The target is a DnaD domain-containing protein, or possibly one domain of it, and its partner is a 63-residue minibinder with three helices.

Target sequence: MPRVYLTLEQELFRRIEEDANKNNITMNLLMQNIFERVYLGGLNYSDIVEKIGSDTVGFDYTAALNELIKETNERDDGEFTLVMLDSFSKQCISTVEKGYLQPSTLRAKLGKLYNSVVEKDKNKANKDKVLPGVERARNDNGDLKFISRTAVYVKNSIKQK

Starting binder: SVLTDEEFDALFLLMSDILLPDIPDEDYDRIKKESREKAKNAKSILEVMMIIFNGFQEYKENQ

Here is the predicted structure of the unmutated complex.
């Protein structure tokens, strides 16, 4: 069984290895330098979300995310999952036809980007929220709610300020 | 702890995108919760990364 600590996607592994070699240091030392930079205030959630959305080859995640946001803001109140959004399914089909990503990878990445909008809104005044009234749905015990392993969101335009 | 909750979430998102980009939402949130709990006692960012990595590895081995 392979150890996957450093078994990253081929392009990322290659970039780290090249940078380590250019600096005549081990990958471990290079990673320590990266961690030090991050620890000194470089690890910012919004910046990583933006980078993940902008670095995806062949697919405009920003445009796709904006369509999900628009559709959500047009929905009636209630619980939903992303697969219930027409634009989510449409984007998965289009990406598969172009051969850019596996559908499960697209769904997971787009889902993480969408969830990041919901999480960022928690720190915003209601007038500044991108998805007003939307939060993660929870079970009666307070744990996050899932249906078929998919995050459940709830839209409540009146009760959520 | 060596990271704020927001910093931990950022690192977790980054590592998930690299290591298991197609992980279902429920498994993602479960591993994040478990890793955050274990990371409370971590003394370095490297230890936090190892905790996160091991969480994803255990998931992959059990699939």
């Amino acid at each position: 069984m392979p150890r996957v600590y450093l078994t990253l996607e081929q392009e990322l592994f290659r970039r780290i290895e090249e940078d380590a070699n250019k600096n005549n240091i081990t990958m471990n030392l290079l990673m320590q330098n990266i961690f030090e930079r991050v620890y000194l205030g470089g690890l910012n959630y919004s910046d990583i979300v933006e980078k993940i959305g902008s670095d995806t080859v062949g697919f405009d995640y920003t445009a796709a995310l904006n369509e999900l946001i628009k559709e959500t803001n047009e929905r009636d109140d209630g619980e939903f999952t992303l697969v219930m959004l027409d634009s989510f399914s449409k984007q998965c089909i289009s990406t598969v036809e172009k051969g850019y990503l596996q559908p499960s990878t697209l769904r997971a990445k787009l889902g993480k980007l969408y969830n990041s909008v919901v999480e960022k809104d928690k720190n915003k005044a209601n007038k500044d929220k991108v998805l007003p009234g939307v939060e993660r749905a929870r079970n009666d015990n307070g744990d996050l709610k899932f249906i078929s392993r998919t995050a459940v969101y709830v839209k409540n335009s009146i009760k959520q300020k | 702890s060596v990271l704020t909750d927001e910093e931990f979430d950022a690192l977790f998102l980054l590592m998930s995108d690299i290591l298991l980009p197609d992980i279902p939402d429920e498994d993602y949130d479960r591993i994040k919760k478990e890793s955050r709990e274990k990371a409370k006692n971590a003394k370095s960012i490297l230890e936090v990364m190892m905790i996160i990595f091991n969480g994803f590895q255990e998931y992959k081995e059990n699939q």

The site includes helical target residues such as Val38, Tyr45, Ile52, Lys109 and Lys112, along with Leu43 and Arg149 in loops and Arg136 and Phe146 in strands. Every structure and binding outcome here is computed, and none is measured. Each trial mutates the incumbent, the best binder so far, and is compared with it.

## Trial 1: Leu11→Ile + Ile45→Leu

Is the Leu11→Ile + Ile45→Leu variant a stronger binder? Prediction: no, it is weaker.

Leu11, in binder helix 1, rests against target Leu43, while Ile45, in helix 3, grazes target Tyr39. Neither replacement keeps a steady contact. The binder shifts, and its Leu3 and Leu13 lose target Leu43 and Ile48, respectively. This trial alone cannot say which mutation is responsible.

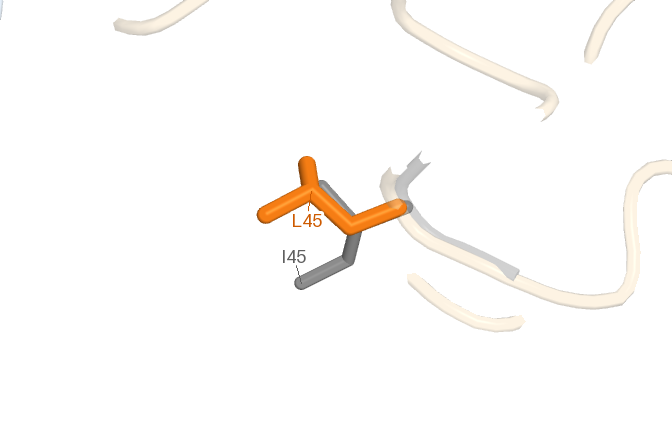
Ile45→Leu with the old binder overlaid on the new pose, old side chain gray and new orange; target residues, blue in close-ups, are too distant to appear. The close-ups each come from a single predicted structure, whose polar contacts are dashed; the text goes by what most predictions agree on, which may be fewer bonds.

## Trial 2: Ile45→Leu

Would one expect Ile45→Leu alone to weaken binding? Prediction: no, binding is comparable.

Leucine reaches target Val38 and Tyr39, although binder Tyr59 loses its hydrogen bond to target Arg149. The incumbent stays. Since this swap is tolerated, Leu11→Ile is the likelier cause of the previous loss.

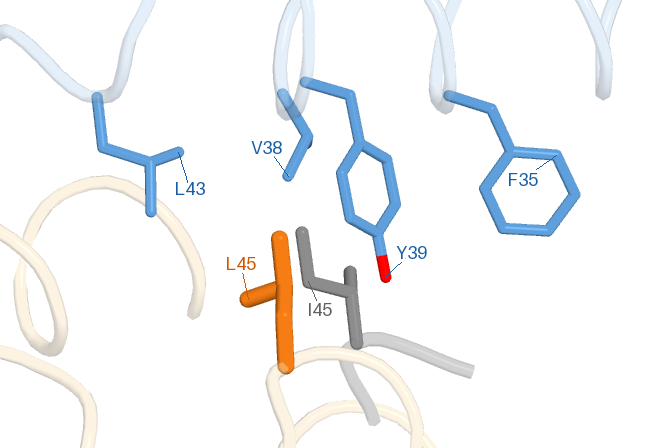
Ile45→Leu beside target Phe35, Val38, Tyr39 and Leu43.

## Trial 3: Asp17→Tyr

Does Asp17→Tyr make the binder bind better? Prediction: no, it binds worse.

Asp17, in helix 1, touches target Ile52 and forms a salt bridge with target Lys109. Tyrosine contacts both and hydrogen-bonds to the lysine's backbone, but has no charge to offer. New polar contacts elsewhere come with lost packing around target Leu43 and Tyr45. The salt bridge appears worth keeping.

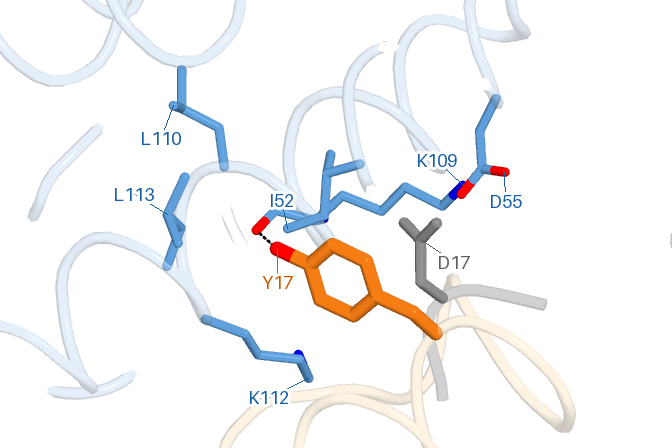
Asp17→Tyr near target Ile52, Lys109 and Lys112.

## Trial 4: Ile45→Lys

Does Ile45→Lys leave the target more firmly bound? Prediction: yes, more firmly.

Where isoleucine only brushes target Tyr39, lysine lies against target Val38 and hydrogen-bonds to its backbone, and the pose shifts. Lysine probably suits this spot because its long carbon chain can pack while its amino group donates a bond, which neither isoleucine nor leucine can match. Lys45 is carried forward.

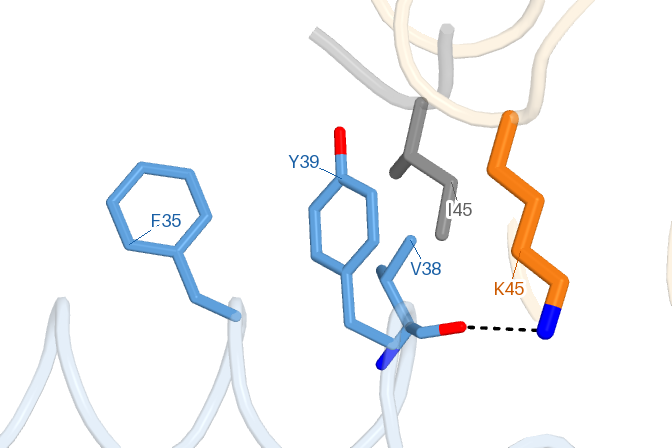
Ile45→Lys beside target Phe35, Val38 and Tyr39.

## Trial 5: Leu20→Ala

Is Leu20→Ala likely to harm binding? Prediction: no, it is likely beneficial.

Position 20, in the loop after helix 1, makes only glancing contact with target Lys112 before and after. Binder Asp29 loses target Leu144, and binder Tyr59 loses its bond to target Arg149, so the contacts do not explain the gain. Ala20 joins the incumbent.

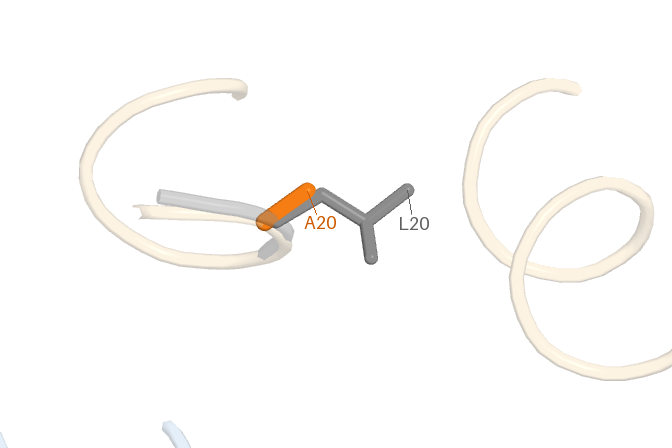
Leu20→Ala, with no target residue near enough to draw.

## Trial 6: Leu11→Ile + Asp17→Arg

Is the Leu11→Ile + Asp17→Arg variant a stronger binder? Prediction: no, it is far weaker.

In the incumbent, Leu11 sits against target Val38 and Leu43, and Asp17 pairs with target Lys109. The variant cannot be placed reliably, so its contacts are unknown. Arginine would bring positive charge toward a lysine, a plausible penalty, but the two mutations' effects cannot be separated.

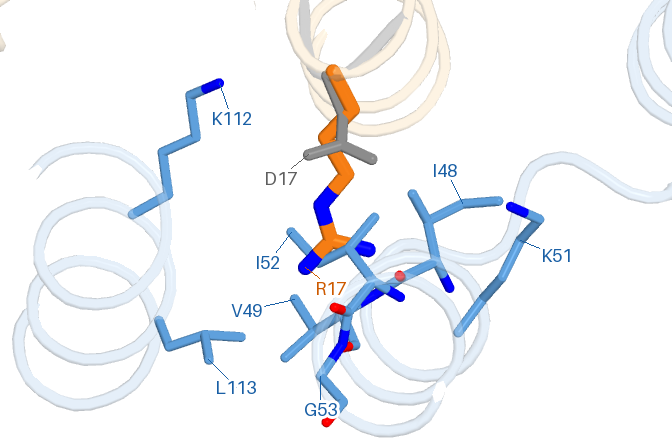
Asp17→Arg, overlaid on the earlier pose, near target Ile52, Lys51 and Lys112.

## Trial 7: Asp22→Tyr

Would one anticipate weaker binding with Asp22→Tyr? Prediction: yes, binding is weaker.

Binder loop residue Asp22 touches target Ser104 and makes a backbone hydrogen bond with target Arg107. Tyrosine keeps only the serine contact. A small acidic residue may suit this polar, basic neighborhood better than an aromatic ring.

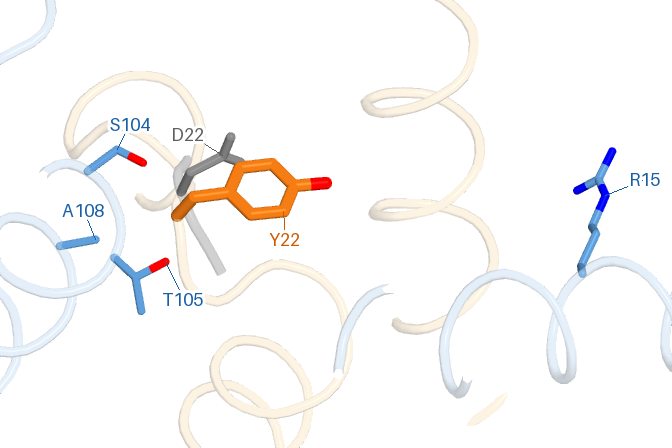
Asp22→Tyr near target Arg15, Ser104, Thr105 and Ala108.

## Trial 8: Pro21→Leu

Does Pro21→Leu improve binding? Prediction: no, it makes binding far worse.

This loop proline skims target Thr105 and Ala108, and leucine skims Ala108 and Lys112. Such faint contacts cannot account for so large a drop. Proline restricts the backbone, so its job may be to hold the loop in shape.

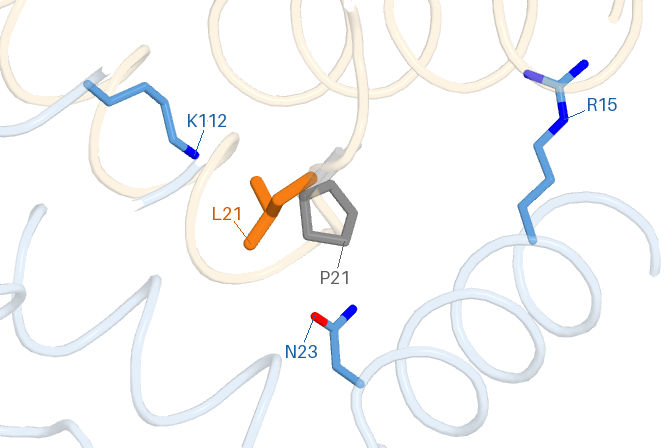
Pro21→Leu near target Arg15, Asn23 and Lys112.

## Trial 9: Pro24→Phe + Arg36→Lys

Is the target held more firmly with Pro24→Phe + Arg36→Lys? Prediction: yes, more firmly.

At the end of the binder loop, Pro24 touches target Arg149, whereas phenylalanine contacts both Arg149 and Arg107. Aromatic rings often pack well against arginine. Position 36, in helix 2, has no steady target contact with either side chain. The ring is thus a plausible source of the gain, though it is never tested alone. Both mutations are kept.

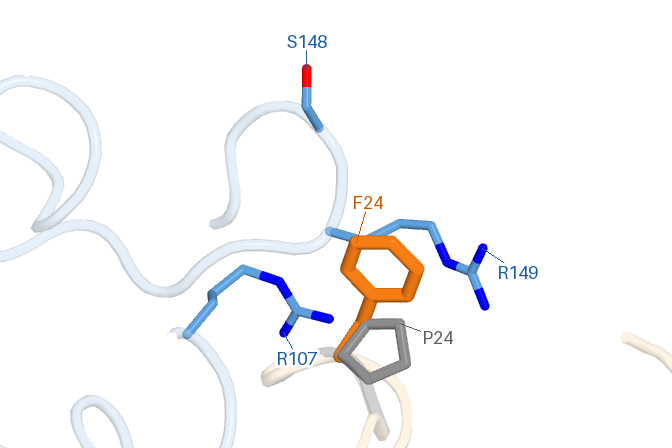
Pro24→Phe beside target Arg107, Ser148 and Arg149.

## Trial 10: Asp29→Gln + Lys45→Ile

Is Asp29→Gln + Lys45→Ile likely to hurt binding? Prediction: yes, it is likely harmful.

In helix 2, glutamine keeps target Phe146 and adds Leu144 but gives up aspartate's salt bridge to Arg136. Binder Asp25 takes over that bridge and loses its bond to the backbone of target Ala151. Meanwhile, Ile45 retains target Tyr39 but loses both the packing and the hydrogen bond with Val38. Either mutation could contribute.

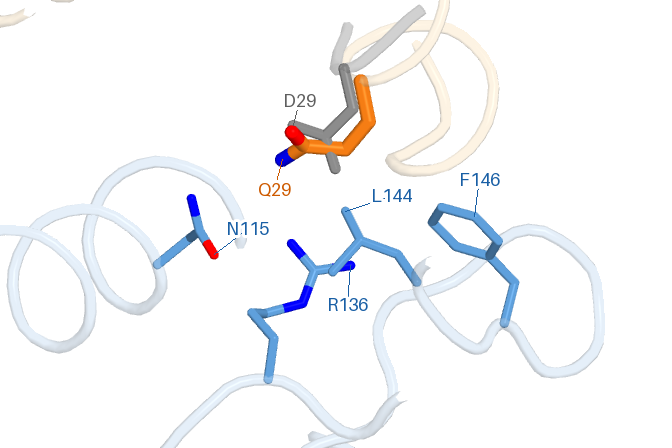
Asp29→Gln near target Arg136, Leu144 and Phe146.

## Trial 11: Leu13→Tyr

Is the Leu13→Tyr variant a stronger binder? Prediction: no, it is weaker.

Leu13, in helix 1, nestles among target Tyr45, Ile48, Val49, Ile52 and Lys112. Tyrosine loses Tyr45 and Val49, and binder Asp17 comes away from target Ile52. This largely hydrophobic patch seems to fit leucine better than a long, flat ring with a polar tip.

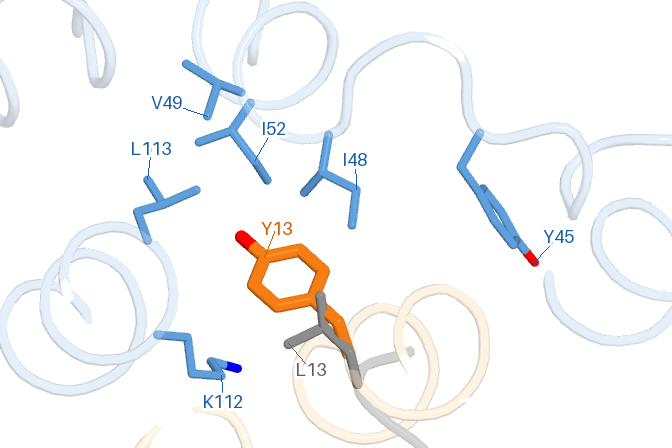
Leu13→Tyr among target Tyr45, Ile48, Val49, Ile52 and Lys112.

## Trial 12: Ala10→Ile + Asp25→Glu

Would one expect Ala10→Ile + Asp25→Glu to bind less well? Prediction: yes, far less well.

Ala10, in helix 1, lies against target Leu43 and Tyr45. Isoleucine adds Asn44 and Ile48, but binder Asp9 and Leu13 lose target Tyr45, and Leu13 also loses Ile48. In helix 2, Glu25 keeps aspartate's bonds to target Arg149 and Ala151 but loses Phe146. New salt bridges elsewhere do not compensate. Crowding at position 10 is a possible cause, though the pairing leaves this open.

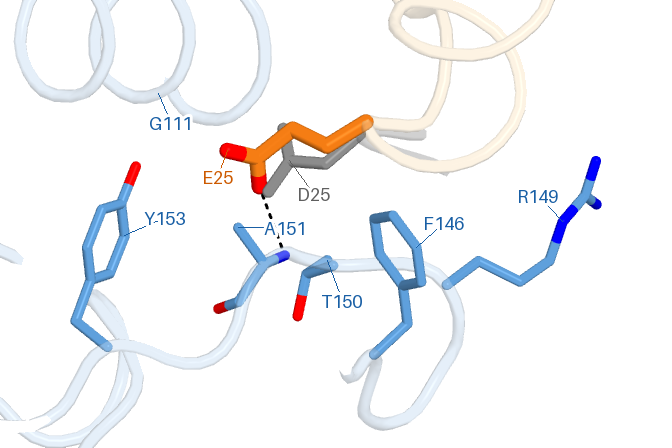
Asp25→Glu near target Phe146, Arg149, Thr150 and Ala151.

## Trial 13: Asp29→Glu

Does Asp29→Glu make binding better? Prediction: no, it stays about the same.

Glutamate preserves the salt bridge to target Arg136 and the contact with Phe146, and reaches Leu144 too. Binder Met50 and Gln57 also pick up target Leu12 and Asp19, respectively, without clear benefit. Either acid appears to serve here, and the incumbent keeps Asp29.

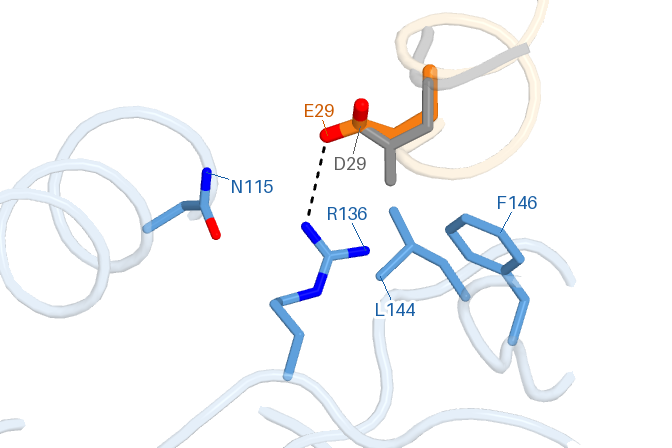
Asp29→Glu near target Arg136, Leu144 and Phe146.

## Trial 14: Leu11→Gln

Does Leu11→Gln give a firmer hold on the target? Prediction: no, a looser one.

Glutamine forfeits leucine's contacts with target Val38 and Leu43. The binder shifts, and its Asp9, Ala10 and Leu13 all leave target Tyr45, though its Asp17 gains a salt bridge to target Lys112. As with isoleucine, losing leucine's fit seems to unsettle helix 1.

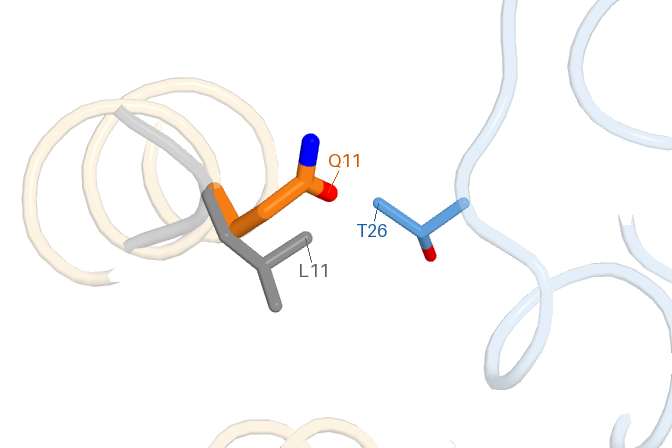
Leu11→Gln, with the old binder overlaid on the new pose, near target Thr26.

## Trial 15: Asp22→Phe + Gln57→His

Is Asp22→Phe + Gln57→His likely to harm binding? Prediction: yes, it is likely harmful.

Phe22 retains the contact with target Ser104 and the backbone bond with Arg107. In helix 3, His57 rests on target Arg15, whereas glutamine grazes Glu11. These contacts offer no clear explanation. Both aromatic replacements at position 22 remove a negative charge, which may matter, but His57 could also contribute.

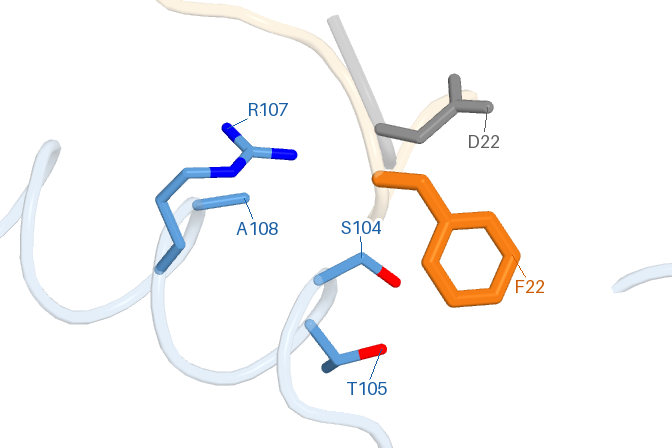
Asp22→Phe beside target Ser104, Thr105, Arg107 and Ala108.

## Trial 16: Leu11→Phe

Is the Leu11→Phe variant a stronger binder? Prediction: no, it is weaker.

Phenylalanine fails to keep leucine's contacts with target Val38 and Leu43, and binder Lys45 loses target Tyr39. Taken with isoleucine and glutamine, this suggests that position 11 needs leucine's particular shape, and that being hydrophobic is not enough.

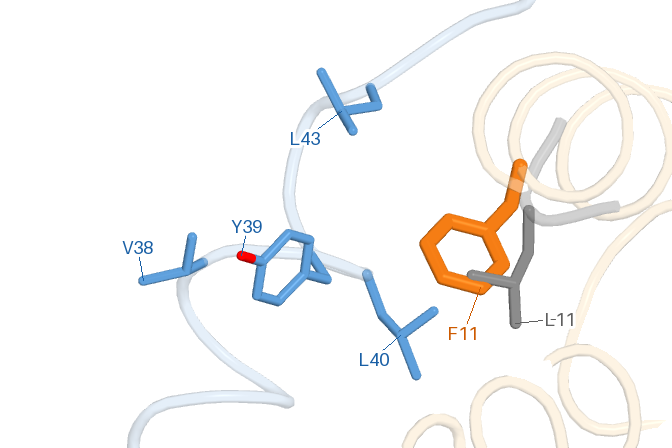
Leu11→Phe near target Val38, Tyr39, Leu40 and Leu43.

## Trial 17: Glu7→Trp + Pro21→Gln

Would one anticipate weaker binding from Glu7→Trp + Pro21→Gln? Prediction: yes, binding is weaker.

In helix 1, Trp7 keeps glutamate's contact with target Leu43 and adds Val38. Gln21, like proline, only brushes target Ser104, Thr105 and Ala108, and also skims Arg15. The added contacts do not explain a decline. Losing the proline's rigidity would fit Trial 8, but neither mutation is isolated.

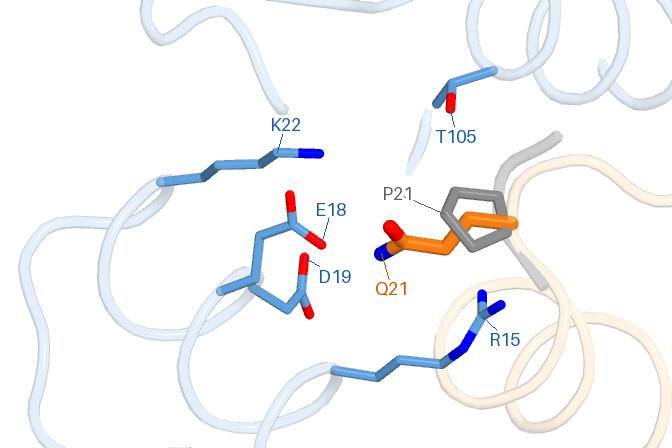
Pro21→Gln near target Arg15, Asp19 and Thr105.

## Trial 18: Leu19→Ile + Lys60→Val

Does Leu19→Ile + Lys60→Val improve binding? Prediction: no, it stays about the same.

Leu19, ending helix 1, grazes target Arg15, and Lys60, in helix 3, holds a positive charge near that same arginine. Neither replacement makes steady target contact. Removing the possible repulsion brings no net gain in this pair, so the incumbent stays.

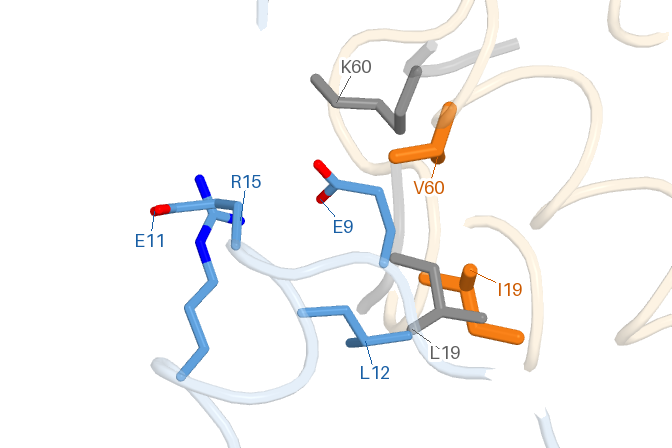
Leu19→Ile + Lys60→Val near target Glu11, Leu12 and Arg15.

## Trial 19: Ala10→Thr

Does Ala10→Thr leave the target more firmly bound? Prediction: no, far less firmly.

Threonine keeps target Leu43 but loses Tyr45. Binder Asp9 also leaves that tyrosine, and binder Leu13 loses target Ile48 and Val49. Threonine and isoleucine are both larger than alanine and branch close to the backbone, so both may keep helix 1 from seating closely.

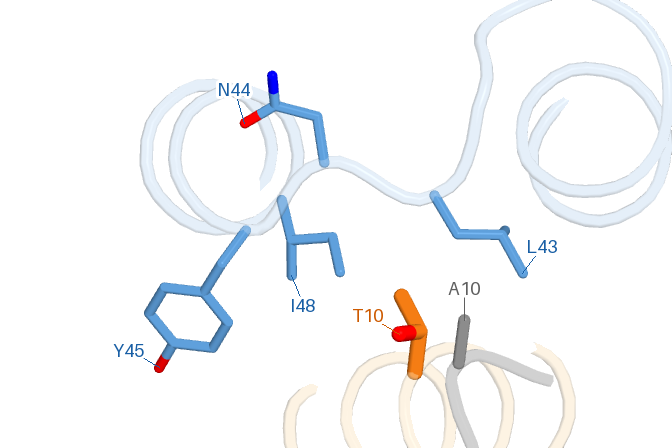
Ala10→Thr beside target Leu43, Asn44, Tyr45 and Ile48.

## What this target wants

The best design comes from Trial 9 and carries Leu20→Ala + Pro24→Phe + Arg36→Lys + Ile45→Lys. It is predicted to bind far better than the starting binder, with a confidently modelled interface.

Final binder: SVLTDEEFDALFLLMSDILAPDIFDEDYDRIKKESKEKAKNAKSKLEVMMIIFNGFQEYKENQ

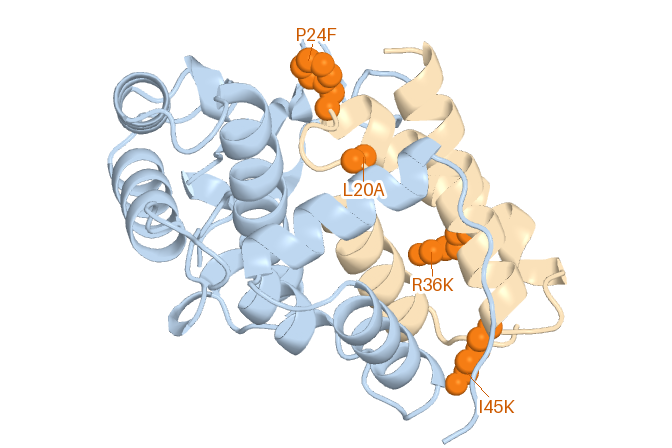
The final complex, with the target pale blue, the binder pale orange and the side chains that differ from the start as orange spheres.

The predictions favor a closely fitted binder helix 1, with a small alanine at position 10 and leucines at 11 and 13 against the target's hydrophobic surface from Val38 to Ile52. They favor acids facing the target's basic residues: Asp17 for Lys109, Asp22 near Arg107, and aspartate or glutamate at 29 for Arg136. Binder Asp25, Glu26 and Asp27 also engage target Arg149, through backbone bonds or a salt bridge, though none is tested alone.

In the binder loop, the preferred residues are Ala20, Pro21 and probably an aromatic ring at 24, against target Arg107 and Arg149. In helix 3, the predictions favor lysine at 45, which can both pack against target Val38 and bond to its backbone.

They argue against branched bulk at binder position 10, reshaping the leucines at 11 or 13, replacing Pro21, and trading Asp17 or Asp22 for aromatic residues. Extra contacts at one position are a poor guide when neighboring residues lose theirs.